# Changing a minibinder against CTP molybdopterin cytidylyltransferase

The target is bacterial CTP molybdopterin cytidylyltransferase.

Target sequence: MPSHPTSADTALSYLSVREPLCPQETDCIMTAAGLSSRMGEWKMMLPWGSGGATLLDTSLSNALRFCHRVLLVTGFRGAELAARYQSVKRIQILHNPDYETGLLSSQHLAAQAVTSEYCFLTHGDVPFLTPAIWQTLWAQRGDAALLPCYKQVPGHPVLLSRACLLAALSQPAGNTMKKRLLAGPHTFLNMQSDEVITDIDTPEAYQQHYRG

Starting binder sequence: MSEDFTPEEIDLIRRGARKNYGDDEEAEEMPDEDIPTPEELDEARDLLIALFEKRGLDVSEMTLFDYEDIEELLAQ

In silico complex, binder last:
Amino acid sequence: MPSHPTSADTALSYLSVREPLCPQETDCIMTAAGLSSRMGEWKMMLPWGSGGATLLDTSLSNALRFCHRVLLVTGFRGAELAARYQSVKRIQILHNPDYETGLLSSQHLAAQAVTSEYCFLTHGDVPFLTPAIWQTLWAQRGDAALLPCYKQVPGHPVLLSRACLLAALSQPAGNTMKKRLLAGPHTFLNMQSDEVITDIDTPEAYQQHYRG
Amino acid sequence: MSEDFTPEEIDLIRRGARKNYGDDEEAEEMPDEDIPTPEELDEARDLLIALFEKRGLDVSEMTLFDYEDIEELLAQ
Repeated sequence: MPSHPTSADTALSYLSVREPLCPQETDCIMTAAGLSSRMGEWKMMLPWGSGGATLLDTSLSNALRFCHRVLLVTGFRGAELAARYQSVKRIQILHNPDYETGLLSSQHLAAQAVTSEYCFLTHGDVPFLTPAIWQTLWAQRGDAALLPCYKQVPGHPVLLSRACLLAALSQPAGNTMKKRLLAGPHTFLNMQSDEVITDIDTPEAYQQHYRG
Repeated sequence: MSEDFTPEEIDLIRRGARKNYGDDEEAEEMPDEDIPTPEELDEARDLLIALFEKRGLDVSEMTLFDYEDIEELLAQ
């Protein structure tokens, strides 16, 4: 093993070493397939925190703290994400060659790999999801899709049974995942602060939230 | 309705709704100058709540609206 460990491997060891907080096996679908056109740069590898950490590292760390496995869906520049994460335990890379058709195609691809009774849905650009958020949603799990919100804005992560996920994906084309979930049993859970609705999608958002 | 909100407030409700209730979780194609700042998003959310209250609509049902629904509400 002549080139191991690299600095990237060492910097990412923390992602998988702690025992997940969820009391049963859980998958998290995390999408990171898009182009980041509004950022002027590819946002997944933007610096976030210290020690060479990136925005996506942080989102993955949050999910891996609670969930047993992250199904990371890649698309645009997916080979770079695979190179960074393919050796990290509990991350499974799923490349979506059809990522340009939209978010739903990435979610559909990942759903085929879900094996847990319950799974979370989230995105790589939502870096503020504390353990308390995942635990609060988990406590309210059931047959209905559970969508967190703050001041009536829906957010992430969404918690749903595998059955609910598959039923939503079997619906006719043309609707977003949110609309599909709202057509079936669902519950909104009001959160006390805005982490669930705070994403990094513009340079201004990155600048304003970087230290938070 | 226009008497209850300034044109600037209506514009902010519209821009905030596009961001928060739009169809796609990926980056939407908004002009850069239209994208609300985080502070503006906080204000836009409060203004949308006020709009629902003024219209006698149930605020707890805001999560069921998409961007087109809110545009229709603003057009009334």

All structures and binding effects described here are computed, and none has been measured.

## L64E

Leu64, in a binder loop, rests against the target's Leu182. What happens when L64E puts a charge in place of this hydrophobic side chain?

The variant ranks higher than the starting design and becomes the baseline. Glu64 lies against the target's His186 and hydrogen-bonds to it. Other new contacts include a salt bridge from binder Glu68 to target Lys179, so the benefit may be shared among several sites.

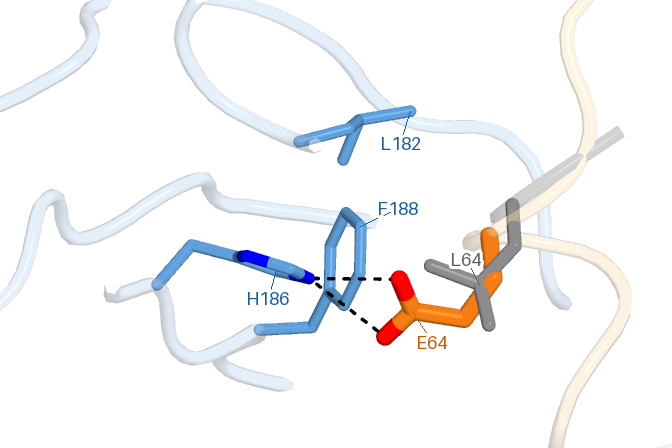
L64E near target Leu182, His186 and Phe188, with the old side chain gray, the new one orange and target residues blue. Each close-up shows one of several predicted models, with close polar atoms joined by dashes; some don't hold up in repeat predictions, and the text doesn't count them.

## S60L

The binder's loop residue Ser60 only grazes target Gln152. Does the larger side chain of S60L make more of that contact?

The ranking hardly moves, and Ser60 stays. Leucine also just brushes Gln152, which suggests that this position is too peripheral for extra bulk to matter.

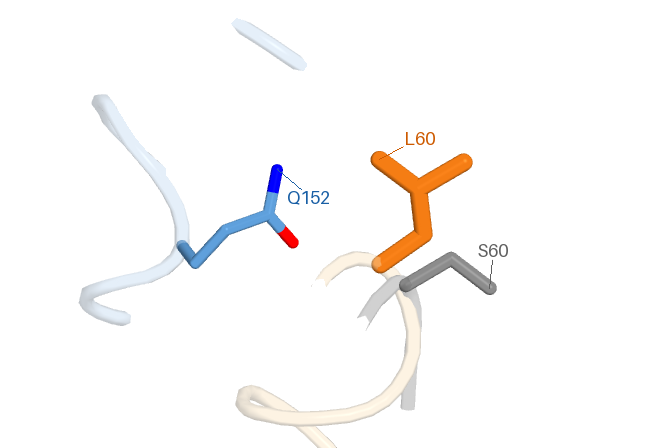
S60L beside target Gln152.

## P38S

Pro38, in the binder's third helix, leans on target Gln208. How does P38S fare, exchanging a rigid ring for a hydroxyl?

It comes out roughly level with the baseline and is not kept. Ser38 hydrogen-bonds to Gln208, perhaps just making up for the lost packing.

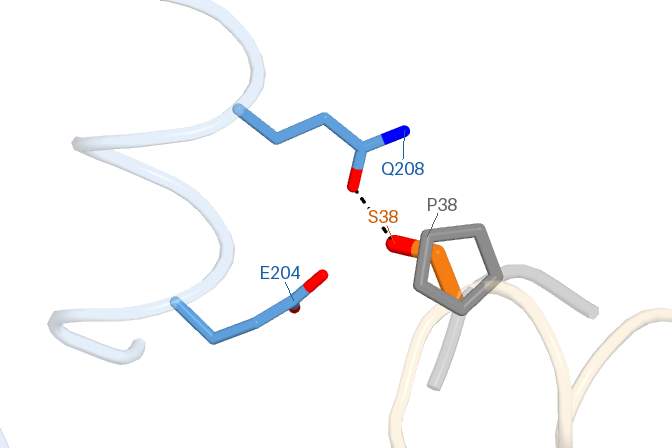
P38S with target Glu204 and Gln208.

## R45D

In the same binder helix, Arg45 touches target Val153 and Lys151, bringing two positive charges close. What does reversing its charge with R45D do?

The change is expected to reduce affinity, so arginine remains. Asp45 makes no lasting contact with the target, and binder Pro38 leaves target Gln208, although the binder's second helix gains contacts. Arginine's reach and packing probably outweigh the repulsion.

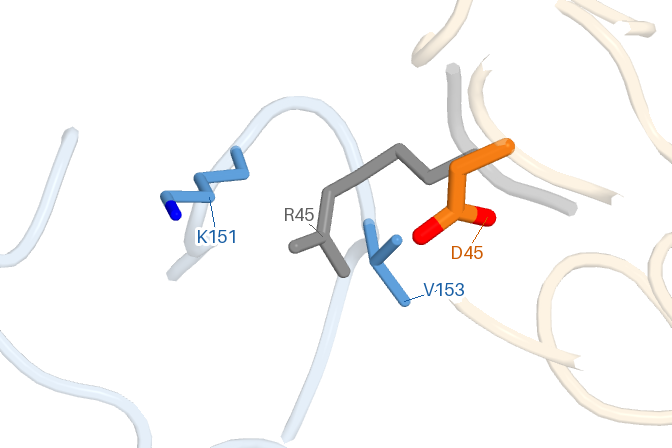
R45D with target Lys151 and Val153.

## K19F/E25I

Lys19, in the binder's first helix, forms salt bridges with target Asp199 and Asp201. Glu25, in its second, touches target Gly102 and hydrogen-bonds to the backbone of target Leu103. Can the hydrophobic pair K19F/E25I take their place?

This variant comes out behind in the prediction and is dropped. Phe19 lies against target Arg38 and Asp201, while Ile25 scarcely reaches target Thr101. Binder Glu28 and Met30 also lose their backbone hydrogen bonds to Arg38. The missing polar contacts are a likely cause, but neither change can be blamed alone.

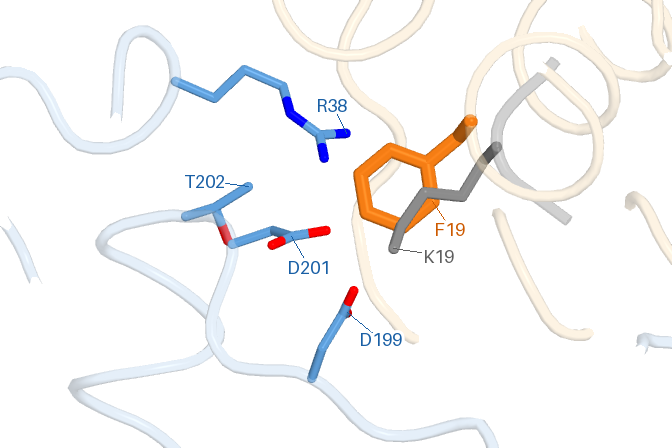
K19F among target Arg38, Asp199, Asp201 and Thr202.

## M62Q

Met62, in a binder loop, sits against target Gln152. Would M62Q, similar in size but polar, suit that neighbor?

It ranks far lower, and the baseline keeps methionine. The variant cannot be placed reliably on the target, so there are no trustworthy contacts to explain the drop. Methionine's nonpolar packing may help organize the loop, though that is conjecture.

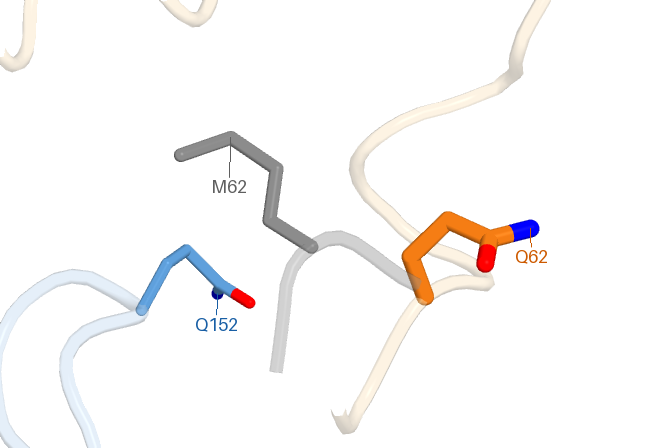
M62Q beside target Gln152, with the variant laid onto the baseline's pose.

## D23T

The binder's loop residue Asp23 touches target Thr176. What follows when D23T makes it neutral and branched?

Predicted affinity falls, and the change is set aside. Thr23 still meets Thr176, but three binder contacts disappear: Asp24 with target His123, Glu25 with target Gly102, and Glu68 with target Lys179. Either the lost charge or the branching may shift how the binder sits.

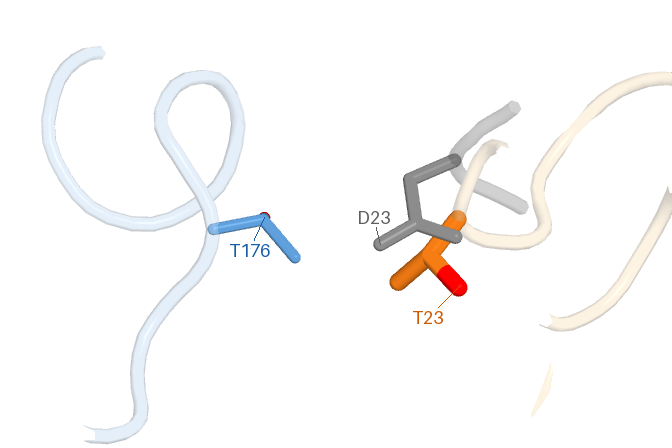
D23T next to target Thr176.

## D23E/D24H

While binder Asp23 touches target Thr176, its neighbor Asp24, in the second helix, contacts target Leu103 and hydrogen-bonds to target His123. How does D23E/D24H compare, lengthening one acid and replacing the other with a ring?

The pair comes out far ahead in the prediction and becomes the baseline. Glu23 reaches both Thr176 and Leu103, and His24 rests on His123 while hydrogen-bonding to target Asp125. Binder Glu68 loses its salt bridge. Replacing an acid near Asp125 with a hydrogen-bond donor plausibly helps, as may glutamate's reach, but the two contributions cannot be separated.

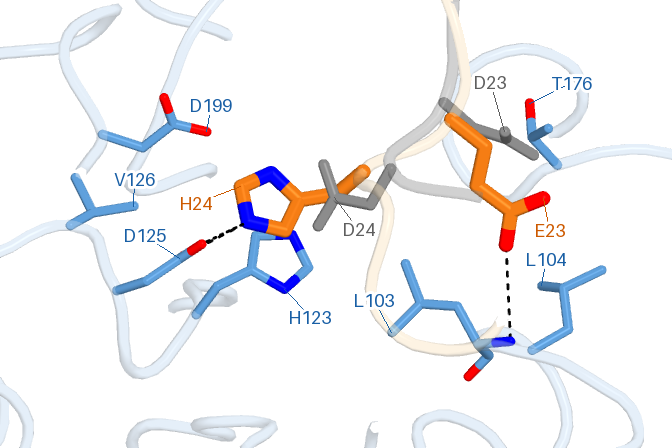
D23E/D24H with target Leu103, His123, Asp125 and Thr176 among the surrounding residues.

## T63Y

Thr63, in a binder loop, nestles against target Cys149, Gln152 and Phe188. Is there anything to gain from the aromatic ring of T63Y?

The prediction is essentially unchanged, so threonine stays. Tyr63 keeps those partners, adds target Pro154 and forms a hydrogen bond between its backbone and that of Gln152. The contacts do not explain why these additions bring no advantage.

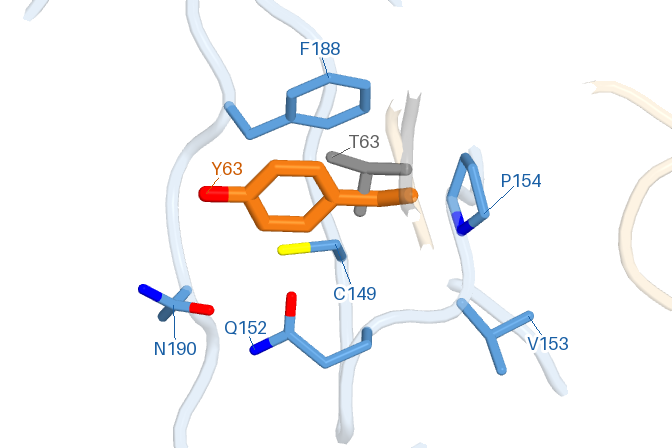
T63Y with target residues including Cys149, Gln152, Pro154 and Phe188.

## F65T

Further along that binder loop, Phe65 hydrogen-bonds through its backbone to target Lys178. Does removing the ring with F65T matter?

The variant ranks alongside the baseline and is not adopted. Thr65 only skims target Lys178 and Leu182, while binder Arg45 gains hydrogen bonds to target Lys151 and Gln152. The ring seems to contribute little to the interface, or gains elsewhere may compensate.

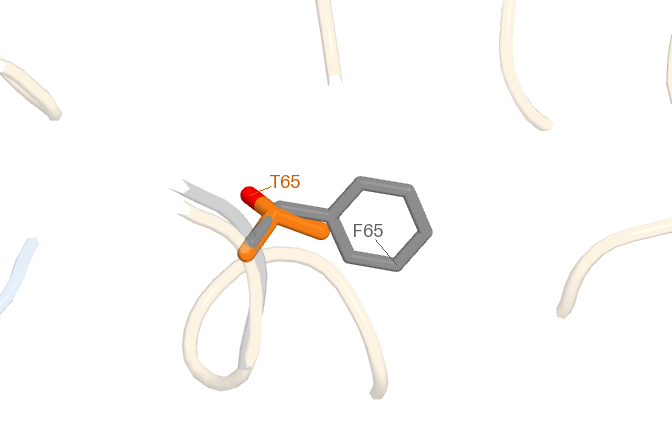
F65T, with no target residue near enough to be drawn.

## D66L

The binder's loop residue Asp66 lies against target Lys179 and forms a salt bridge with it. What comes of giving up that charge through D66L?

This change is expected to enhance affinity, and it joins the baseline. Leu66 contacts target Lys178, Lys179 and Leu182, and binder Glu68 regains its salt bridge to Lys179. Lysines have long hydrocarbon stems, so leucine probably finds a nonpolar surface here while Glu68 takes over the charge pairing.

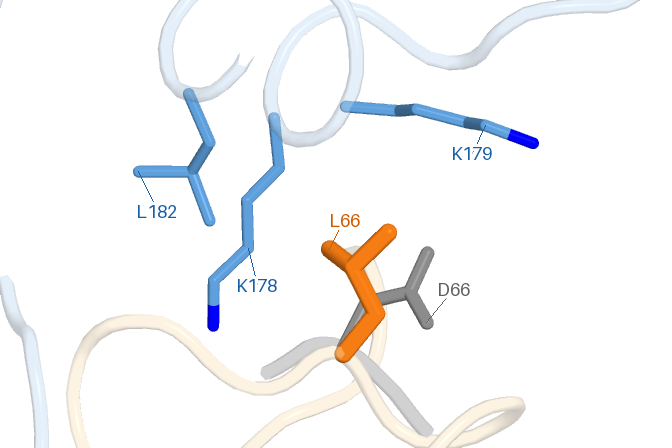
D66L with target Lys178, Lys179 and Leu182.

## D32K

Asp32, in another binder loop, forms a salt bridge with target Arg38. Where does the charge reversal D32K leave the design?

It ranks lower, and Asp32 is retained. Lys32 touches target Pro203 instead, binder Met30 loses its backbone hydrogen bond to Arg38, and binder Ile35 parts from target Asp201. Removing Arg38's acidic partner likely loosens this stretch.

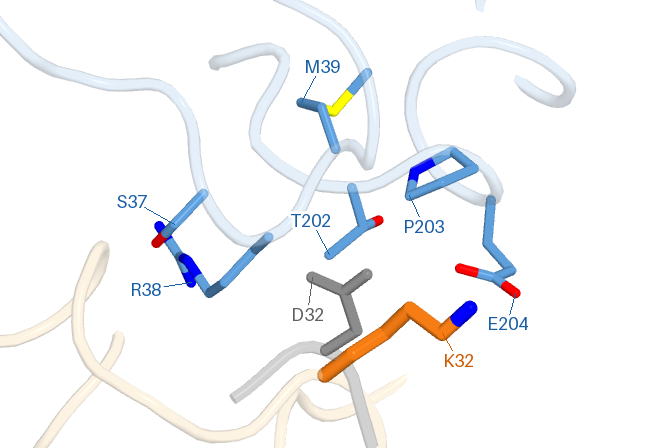
D32K with target residues including Arg38, Thr202, Pro203 and Glu204.

## V59I

The binder's loop residue Val59 makes only glancing contact with target Gln152. Will the extra carbon of V59I register?

No clear difference emerges in the ranking, and the baseline stands. Ile59 is just as marginal a neighbor of Gln152, probably too far out to add useful packing. Binder Tyr21 stops resting on Gln152, at no evident cost.

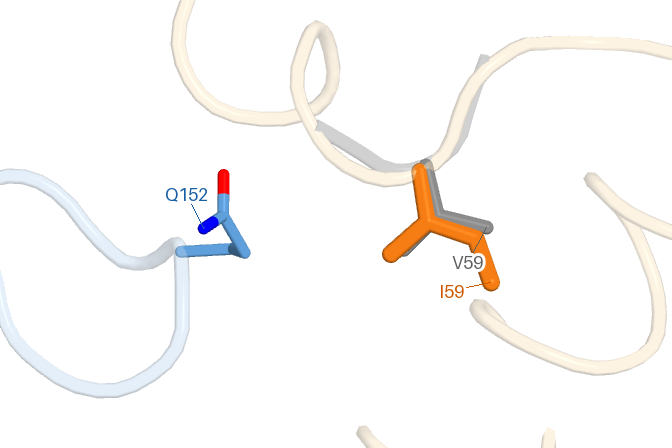
V59I near target Gln152.

## T63P

Binder Thr63 still contacts target Cys149, Gln152 and Phe188. What if T63P removes its hydroxyl and constrains the backbone?

The two designs are close to tied in the prediction, so Thr63 remains. Proline meets the same partners. With tyrosine also tolerated, this site appears to accept several shapes that cover the patch.

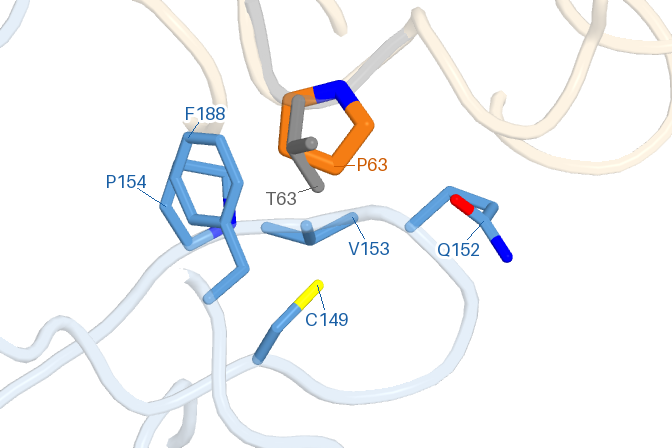
T63P with target Cys149, Gln152, Val153, Pro154 and Phe188.

## V59T

Binder Val59 sits at the fringe of target Gln152. Does V59T, similar in shape but polar, alter the picture?

Affinity is expected to change little, and valine is kept. Thr59 still hardly reaches Gln152, consistent with a peripheral position. Elsewhere, binder Glu28 bonds with target Ser36 and Lys43 but approaches the like charge of target Asp201.

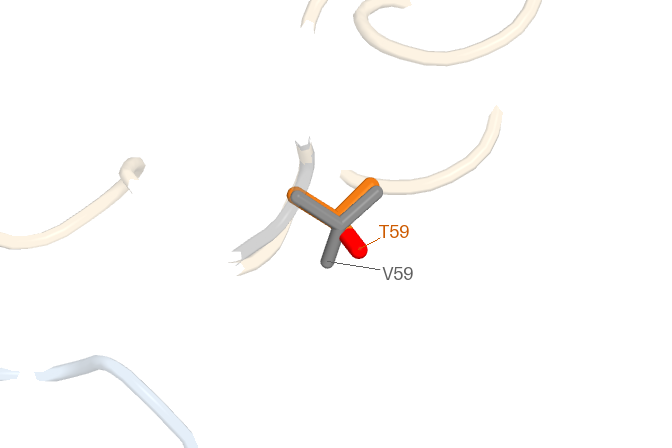
V59T, with no target residue within drawing distance.

## L64E/D23E/D24H/D66L

The best design overall carries L64E/D23E/D24H/D66L. It ranks far higher than the starting binder, and its interface is predicted with confidence.

Final binder sequence: MSEDFTPEEIDLIRRGARKNYGEHEEAEEMPDEDIPTPEELDEARDLLIALFEKRGLDVSEMTEFLYEDIEELLAQ

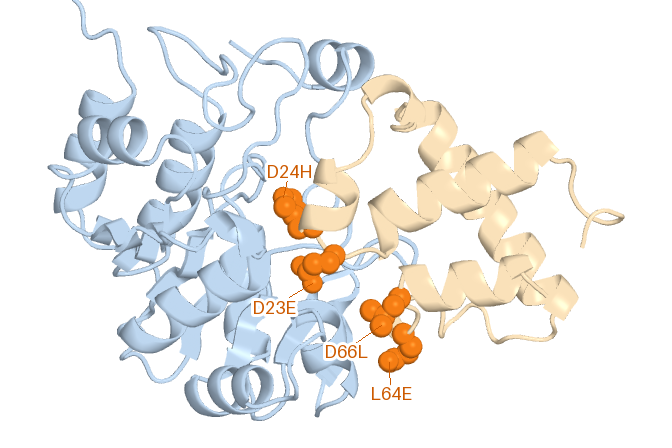
The final complex, with the target pale blue, the binder pale orange and the side chains of L64E/D23E/D24H/D66L as orange spheres.

So what does this target want from a binder? In the binder's first half, the predictions favor matched polar partners: a positive Lys19 for target Asp199 and Asp201, and an acidic Asp32 for target Arg38, which also hydrogen-bonds to the binder's backbone. They favor Glu23 and His24 as a pair, a long acid reaching target Leu103 and Thr176 beside a hydrogen-bonding ring at target His123 and Asp125. Binder Glu25 bonds to the backbone of Leu103. Binder Tyr21 and Ile35 add packing, though neither is tested by a change.

In the second half, the predictions favor a long Arg45 against target Lys151, methionine at 62 against target Gln152, a hydrogen-bonding Glu64 at target His186, and a hydrophobic Leu66 across target Lys178, Lys179 and Leu182, with binder Glu68 supplying the countercharge. Binder positions 38, 59, 60, 63 and 65 tolerate the changes tried without clear gain.

The binder changes to avoid, according to the predictions, are glutamine at 62 above all, threonine at 23, the charge reversals D32K and R45D, and the joint hydrophobic replacement of Lys19 and Glu25.